The binder covers a mixed surface on its target, a bacterial YdhG-like domain-containing protein. A helix offers acidic and hydrophobic side chains side by side, a group of strands presents aromatic, polar and charged ones, and loops complete the site.

Target sequence: MPSQRINQLLEDIQFLNPAHFELLQGVRKLVLELDRTMTEEVKYGGILFSANKAFCGIFAYSQHVSLEFSAGASLPDPHQILEGAGKLRRHIKLRSLPDAATKRVFEYLMAAYKMRAASA

Starting binder, a 93-residue minibinder: MRKLTEKELEEKIEFLKYLVEKKGSEKVEKAAKEIEKNVSNPLEKVLGLADVLIDARDENFPKTEEEIEDFMEAVEIKRQITENLKLEKKEKQ

In silico complex, binder last:
């Protein structure tokens, strides 16, 4: 059951950009389906996901939705989909629903989810 | 939530620009300048600047206690602006 903070954030995102709301909700559903014990928390104006350990998050910004991987630098990235300049964090920028398929969102989510277990 | 004044919006813009400068990234500074140039509504401008900053976070910034406090203020500013945009929309209806 999502917290009051999650529900308020979702309402704000829907107000600001309904298309980004639908995109974020679609990706959120994929994350939640990975693990029935998945938890959500609001941080930095986005949703962080944890299954024992935080491993990804979704952020709605003015121009795109960002799917972020906290240990993204360690993910295999043979198609060079991942963006980011930090030591650890990488992200995938999504602007529309087709981007989730063309940028292989589910593949990266599964890889990040499996990797979080190896480092636990 | 009450409407923010023009002076308060200008102060938030200057605060966010200061944080963008402290981040010290040419890419982030360029993104912030594009928002200033292309966005005329002050509420939308504050929102855009906050997003640029939040999106740019990494292991190097915010890092110090002071930077983290300022950064968390930027996150709160985004929430305040969203509420003010809701008030603005109600007034037009």
């Amino acid at each position: 059951m999502p917290s009051q903070r999650i529900n308020q954030l979702l309402e704000d995102i829907q107000f600001l950009n309904p298309a980004h709301f639908e995109l974020l909700q679609g990706v959120r559903k994929l994350v939640l389906e990975l693990d029935r014990t998945m938890t959500e928390e609001v941080k930095y104006g986005g949703i962080l996901f944890s299954a024992n350990k935080a491993f990804c998050g979704i952020f709605a910004y003015s121009q795109h939705v960002s799917l972020e991987f906290s240990a993204g630098a360690s993910l295999p990235d043979p198609h060079q989909i991942l963006e980011g300049a930090g030591k650890l964090r990488r992200h995938i920028k999504l602007r529309s629903l087709p981007d989730a398929a063309t940028k292989r969102v589910f593949e990266y989510l599964m890889a990040a989810y499996k990797m979080r277990a190896a480092s636990a | 939530m009450r409407k923010l004044t023009e002076k308060e919006l200008e102060e938030k813009i200057e605060f966010l620009k200061y944080l963008v400068e402290k981040k010290g990234s040419e890419k982030v500074e360029k993104a912030a300048k594009e928002i200033e140039k292309n966005v005329s509504n002050p509420l939308e401008k504050v929102l855009g600047l906050a997003d640029v900053l939040i999106d740019a976070r990494d292991e190097n910034f915010p890092k110090t206690e002071e930077e983290i406090e300022d950064f968390m203020e930027a996150v709160e500013i985004k929430r305040q602006i969203t509420e003010n945009l809701k008030l603005e929309k109600k007034e037009k209806q």

All structures and binding outcomes described here are computed, not measured.

At the start, binder helix 3 lies against the target's strands around Y61 and reaches the loop around R89. Binder helix 4 runs from the target's loop residue Y44 to the helix bearing D12, F15 and L16. Each trial makes one substitution in the template, meaning the best design so far, and is judged against it.

## Trial 1: T82F

Q: What happens when the small threonine at binder position 82, in helix 4, becomes phenylalanine?

A: T82F is predicted to destabilize the complex, so the template stays as it is. T82 rests against target D12 and L16, whereas F82 touches only L16. Nearby, binder L85 trades target F15 for L16, and binder K86 gains contact with D12 and L16. Farther away, hydrogen bonds are lost from binder D51 to target S62 and from binder K78 to the backbone of target A60. These scattered changes suggest that the bulky ring shifts how the binder sits.

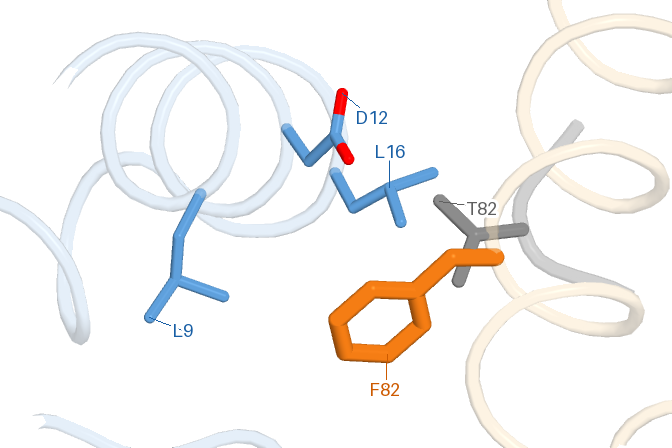
Close-up of T82F, with the old side chain in gray, the new one in orange and target L9, D12 and L16 in blue. Here and below, any dashes link polar atoms that lie close in one sampled model; only those that persist from model to model count as bonds in the text.

## Trial 2: K86A

Q: How does the binder fare with K86A, which trims a lysine in helix 4 to a methyl group?

A: It is expected to be a far weaker binder, and the substitution is dropped. K86 forms a salt bridge with target D12 and lies against target F15, a pairing that suits lysine's charged tip and hydrocarbon stem. Alanine has neither the charge nor the reach. That is a plausible cause, although the variant cannot be placed reliably on the target.

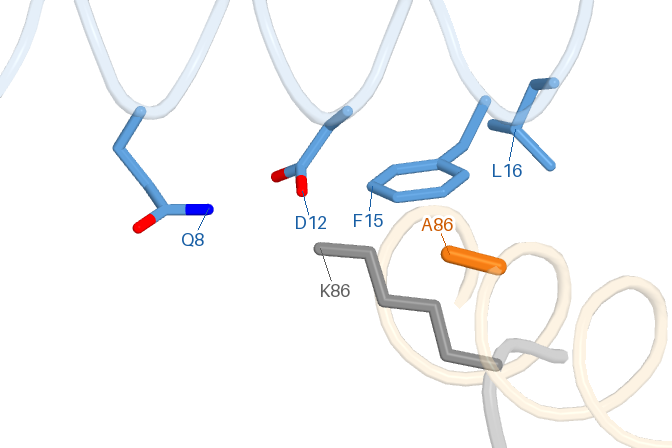
K86A is shown with target Q8, D12, F15 and L16.

## Trial 3: D55E

Q: Does it matter if an acid in binder helix 3 grows by one carbon, as in D55E?

A: The substitution is predicted to be harmless but no real improvement, so the template keeps D55. The aspartate touches target Y61 and sits near the like charge of target E68. Glutamate keeps the Y61 contact, escapes that close approach and hydrogen-bonds to target H64, while its backbone bonds to target R89. However, binder K27 now comes near target K93, another pair of like charges. The gains and costs may cancel.

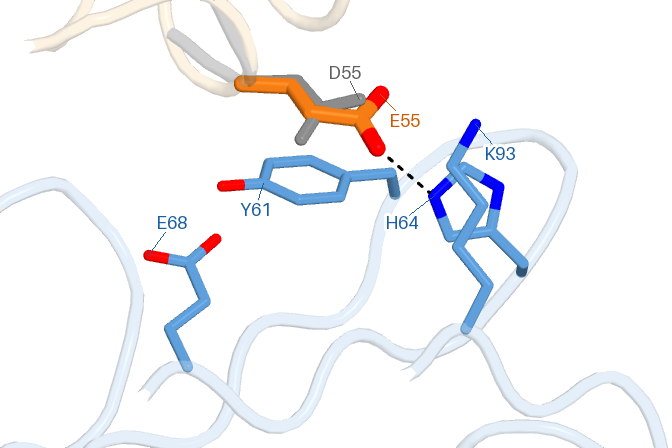
D55E is shown with target Y61, H64, E68 and K93.

## Trial 4: T82S

Q: What follows from T82S, which keeps the hydroxyl at this helix 4 position and removes a methyl group?

A: It is predicted to be very damaging, and T82 stays. Threonine contacts target D12 and L16, but the serine variant yields no trustworthy model of the complex, so its contacts are unknown. The methyl group may supply a needed hydrophobic fit against L16. Together with T82F, this suggests a site that is particular about size.

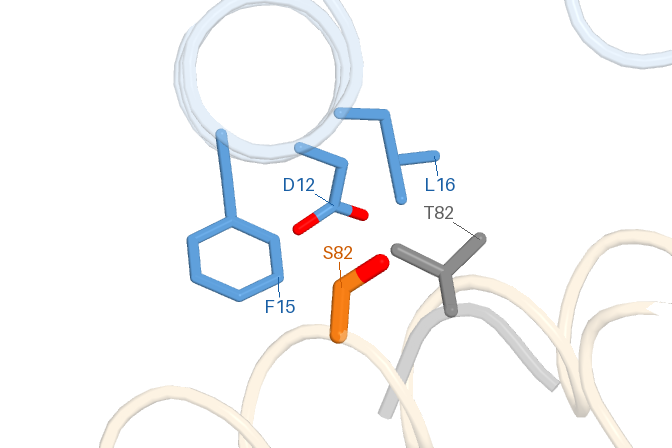
T82S is shown with target D12, F15 and L16.

## Trial 5: K78W

Q: How does tryptophan compare with lysine at binder position 78, in helix 4?

A: K78W is expected to reduce affinity sharply and is not kept. The lysine donates a hydrogen bond to the backbone of target A60, in a strand. With tryptophan, the binder's placement becomes uncertain. A broad, rigid ring may be unable to fit where a slender, flexible chain reaches the target's backbone.

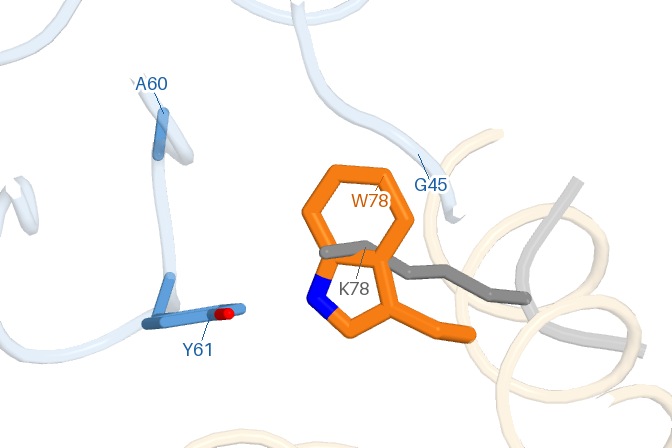
K78W is shown with target G45, A60 and Y61.

## Trial 6: L85F

Q: What does L85F do, exchanging an aliphatic side chain in binder helix 4 for an aromatic one?

A: It is predicted to destabilize the complex greatly, so leucine remains. L85 leans on target F15, and F85 touches both F15 and L16. Across the interface, however, binder E59 loses its hydrogen bonds to the backbone of target K87 and L88. The larger ring may gain its local contact at the cost of the binder's overall alignment.

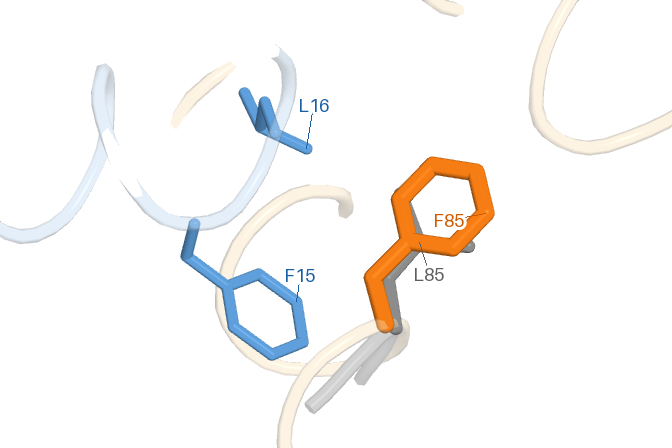
L85F is shown with target F15 and L16.

## Trial 7: E59D

Q: What is the effect of E59D, which shortens an acid in binder helix 3 by one carbon?

A: It is expected to enhance affinity, and this variant becomes the template. E59 hydrogen-bonds to the backbone of target K87, L88 and R89 and rests against K87 and L88. D59 retains only the backbone bonds to K87 and L88, so added contact does not explain the result. Backbone NH groups are good partners for a carboxylate, and the shorter aspartate may give up less freedom of motion in meeting them.

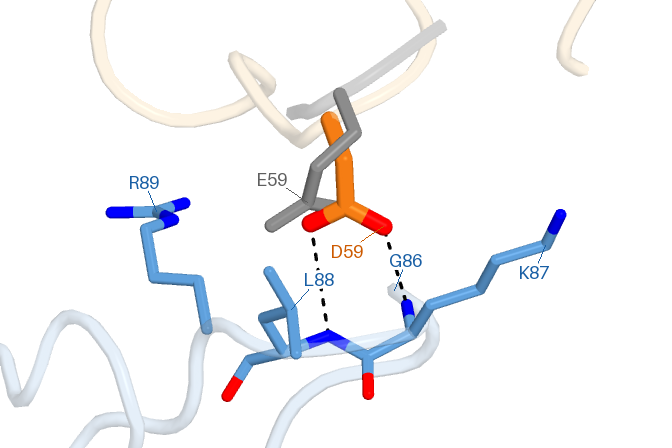
E59D is shown with target G86, K87, L88 and R89.

## Trial 8: D55L

Q: What if the aspartate at position 55 of binder helix 3 becomes leucine, similar in shape but nonpolar?

A: D55L is predicted to be very harmful and is set aside. In the current template, D55 touches target Y61 and hydrogen-bonds to target H64, while lying near the negative charge of target E68. Leucine would remove that repulsion, but it cannot form the hydrogen bond, and no dependable bound arrangement emerges. Since glutamate is predicted to be tolerated here, the position seems to favor a polar, perhaps specifically acidic, group.

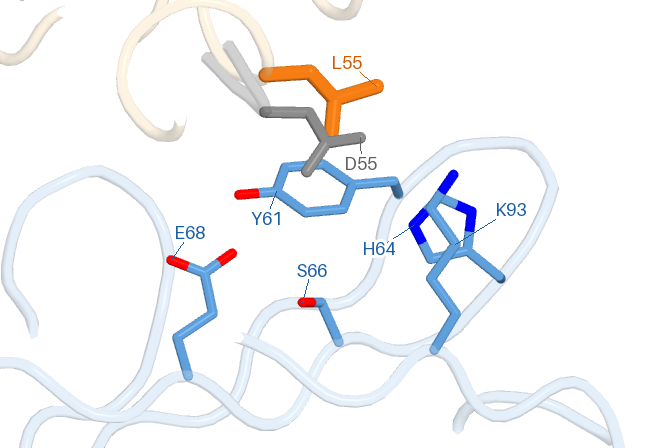
D55L is shown with target Y61, H64, S66, E68 and K93.

## Trial 9: L85I

Q: Does the complex respond to L85I, which swaps a leucine in binder helix 4 for its isomer?

A: The variant is expected to be a much weaker binder, and the template is unchanged. Where leucine meets target F15, isoleucine meets F15 and L16, and binder L47 also comes against target L16. These contacts do not account for the loss. Isoleucine branches closer to the backbone and suits helices less well, but since phenylalanine also fares badly, leucine's particular shape may be what matters.

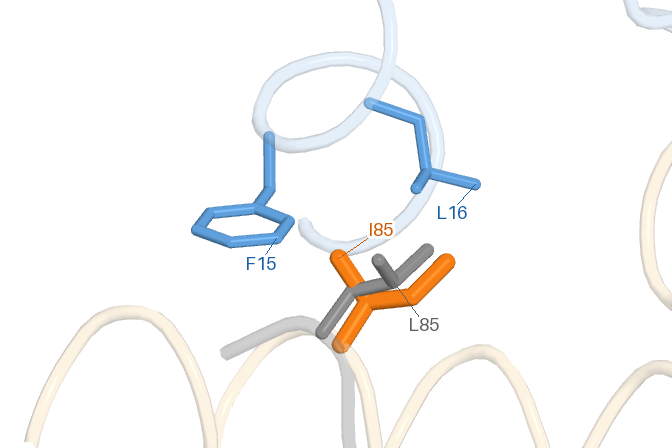
L85I is shown with target F15 and L16.

## Trial 10: R57W

Q: How does R57W turn out, replacing one large side chain with another in binder helix 3?

A: It is predicted to be severely damaging, so R57 is retained. The arginine lies against target Y44 and F59, hydrogen-bonds to Y61 and forms a salt bridge with E68. Its backbone also bonds to target R89, although the two positive charges sit close together. Tryptophan keeps only the contact with Y44. Arginine probably suits this spot because its flat, charged end serves aromatic and acidic neighbors at once.

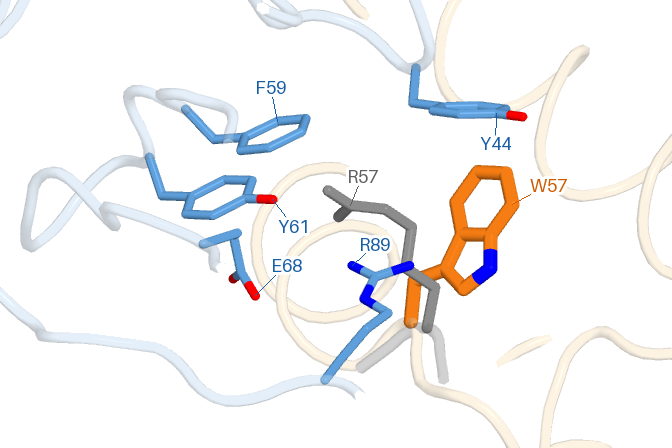
R57W is shown with target Y44, F59, Y61, E68 and R89.

## Trial 11: K86F

Q: What comes of putting a phenylalanine ring at position 86 of binder helix 4?

A: K86F is expected to reduce affinity greatly and is not carried forward. A ring could in principle take over the lysine's contact with target F15, but not its salt bridge with target D12. The variant's position on the target is too uncertain to assign contacts. With both a small and a large nonpolar replacement faring poorly, the positive charge looks important.

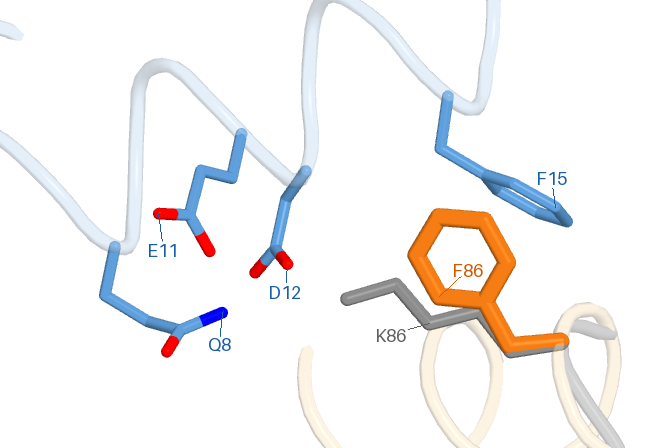
The K86F variant is laid onto the earlier design's pose, with target Q8, E11, D12 and F15.

## Trial 12: D59Q

Q: What happens with D59Q, which puts a longer, neutral amide in binder helix 3?

A: It is predicted to destabilize the complex strongly, and D59 stays. The aspartate hydrogen-bonds to the backbone of target K87 and L88, while glutamine only grazes L88. Glutamate is about as long as glutamine and does form those bonds, so the missing charge is a likelier cause than length alone.

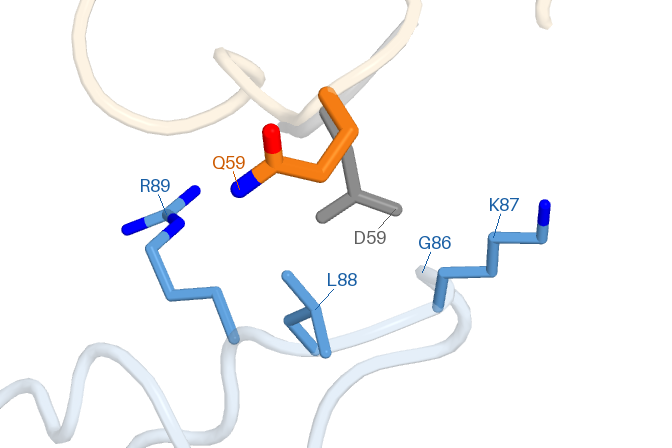
D59Q is shown with target G86, K87, L88 and R89.

## Trial 13: F71D

Q: How does the design respond when an aromatic residue in binder helix 4 becomes an acid, in F71D?

A: The substitution is predicted to be highly harmful and is discarded. F71 sits against target Y44, whereas D71 makes no lasting contact with the target. Elsewhere, binder D58 comes against target R89 and forms a salt bridge with it. That new pairing apparently cannot make up for the loss of aromatic packing at Y44.

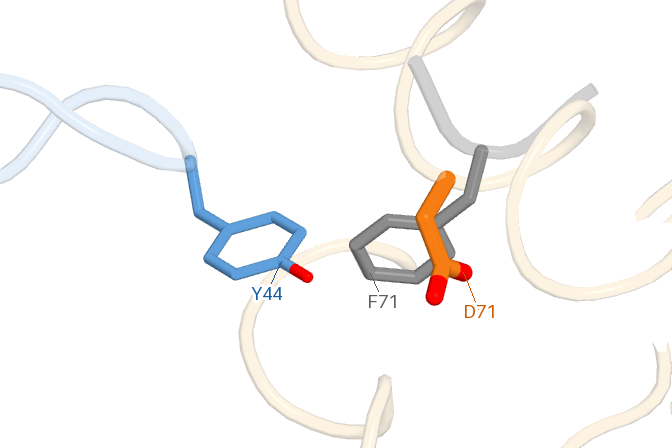
F71D is shown with target Y44.

## Trial 14: D58E

Q: What does one extra carbon do at position 58 of binder helix 3, in D58E?

A: It is predicted to stabilize the complex, and it joins E59D in the template. D58 has no persistent contact with the target. E58 lies against target Y61, H64, H91 and K93, hydrogen-bonds to H64 and S66, and forms a salt bridge with K93. The added length seems to bring the carboxylate within reach of these strand residues, outweighing its closeness to the like charge of target E68.

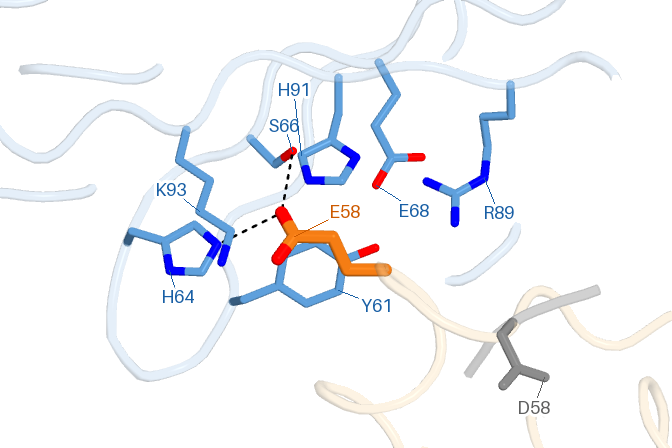
D58E is shown with the old binder laid onto the new pose, beside target Y61, H64, S66, E68, R89, H91 and K93.

## Trial 15: N60Q

Q: And what does one extra carbon do for an amide in a binder loop, in N60Q?

A: The substitution is predicted to be tolerated, with essentially no change, so the template keeps N60. Neither asparagine nor glutamine holds a consistent contact with the target, which probably explains why this conservative exchange matters so little.

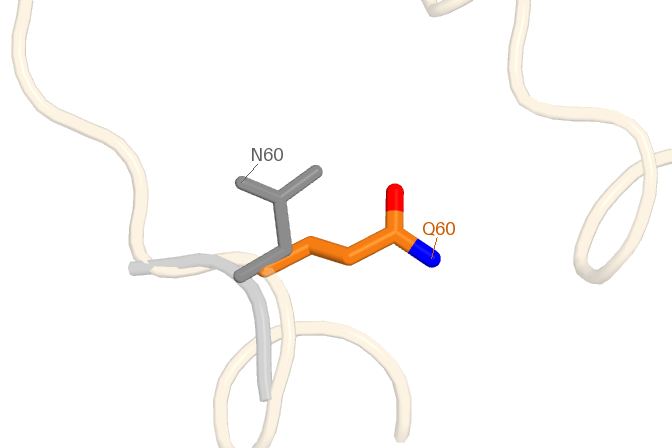
N60Q is shown with no target residue close enough to be drawn.

## Trial 16: T82K

Q: What results from T82K, which brings a long, positively charged side chain into binder helix 4?

A: The variant is expected to be a far weaker binder, and threonine remains. K82 keeps the threonine's contacts with target D12 and L16, adds F15 and forms a salt bridge with D12. Meanwhile, binder K86 loses its own bridge to D12, binder E83 loses a hydrogen bond to target Q8, and binder K89 leaves target F15. The new lysine appears to compete with its neighbors for the same partners, another sign that this position favors threonine's compact shape.

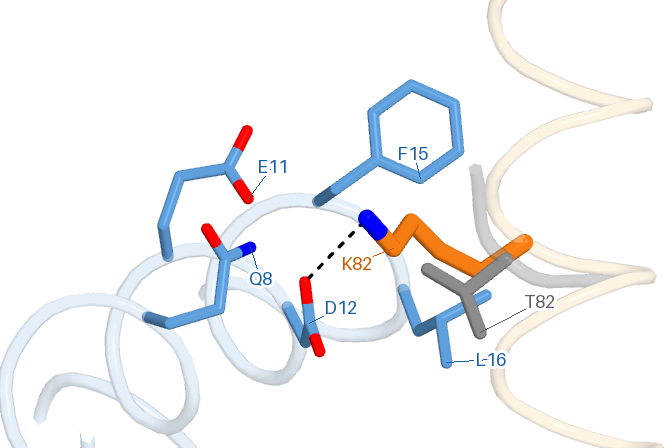
T82K is shown with target Q8, E11, D12, F15 and L16.

## The best design and what the target favors

The best design of the series carries D58E and E59D. It is expected to be a far stronger binder than the starting design, and its interface is modelled with confidence.

Final binder sequence: MRKLTEKELEEKIEFLKYLVEKKGSEKVEKAAKEIEKNVSNPLEKVLGLADVLIDAREDNFPKTEEEIEDFMEAVEIKRQITENLKLEKKEKQ

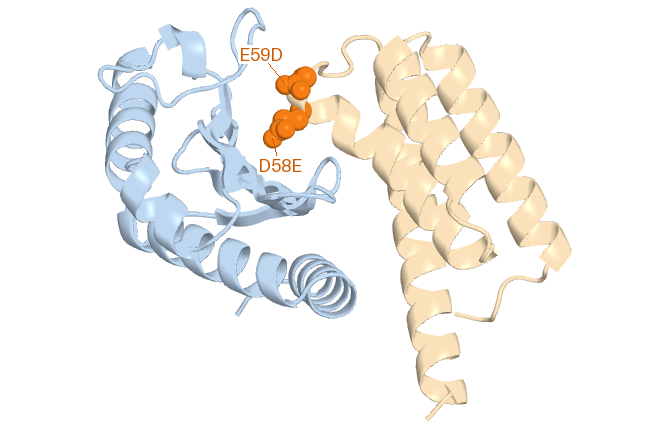
The whole final complex is shown with the target in pale blue, the binder in pale orange and the side chains changed by D58E and E59D as orange spheres.

Along binder helix 3, the predictions favor charged side chains of particular lengths. Arginine at 57 meets target Y44, F59, Y61 and E68, and glutamate at 58 reaches target H64, S66 and K93. Position 55 accepts either acid. Aspartate is the favored residue at 59, although its bonds to the target's K87 and L88 backbone are not among the final model's contacts, so its role alongside E58 is less certain.

Along binder helix 4, the predictions favor a close fit: phenylalanine at 71 against target Y44, threonine at 82 against target D12 and L16, leucine at 85 against target F15, and lysine at 86 serving both D12 and F15. Across the binder, they argue against large aromatic rings at 57, 78, 82, 85 and 86, against removing the charge at 55, 59 or 86, and against an acid at 71 or a lysine at 82. Even the modest changes T82S and L85I are predicted to be very costly, so a substitution that touches more of this target, or looks conservative, still needs judging by its effect on the whole interface.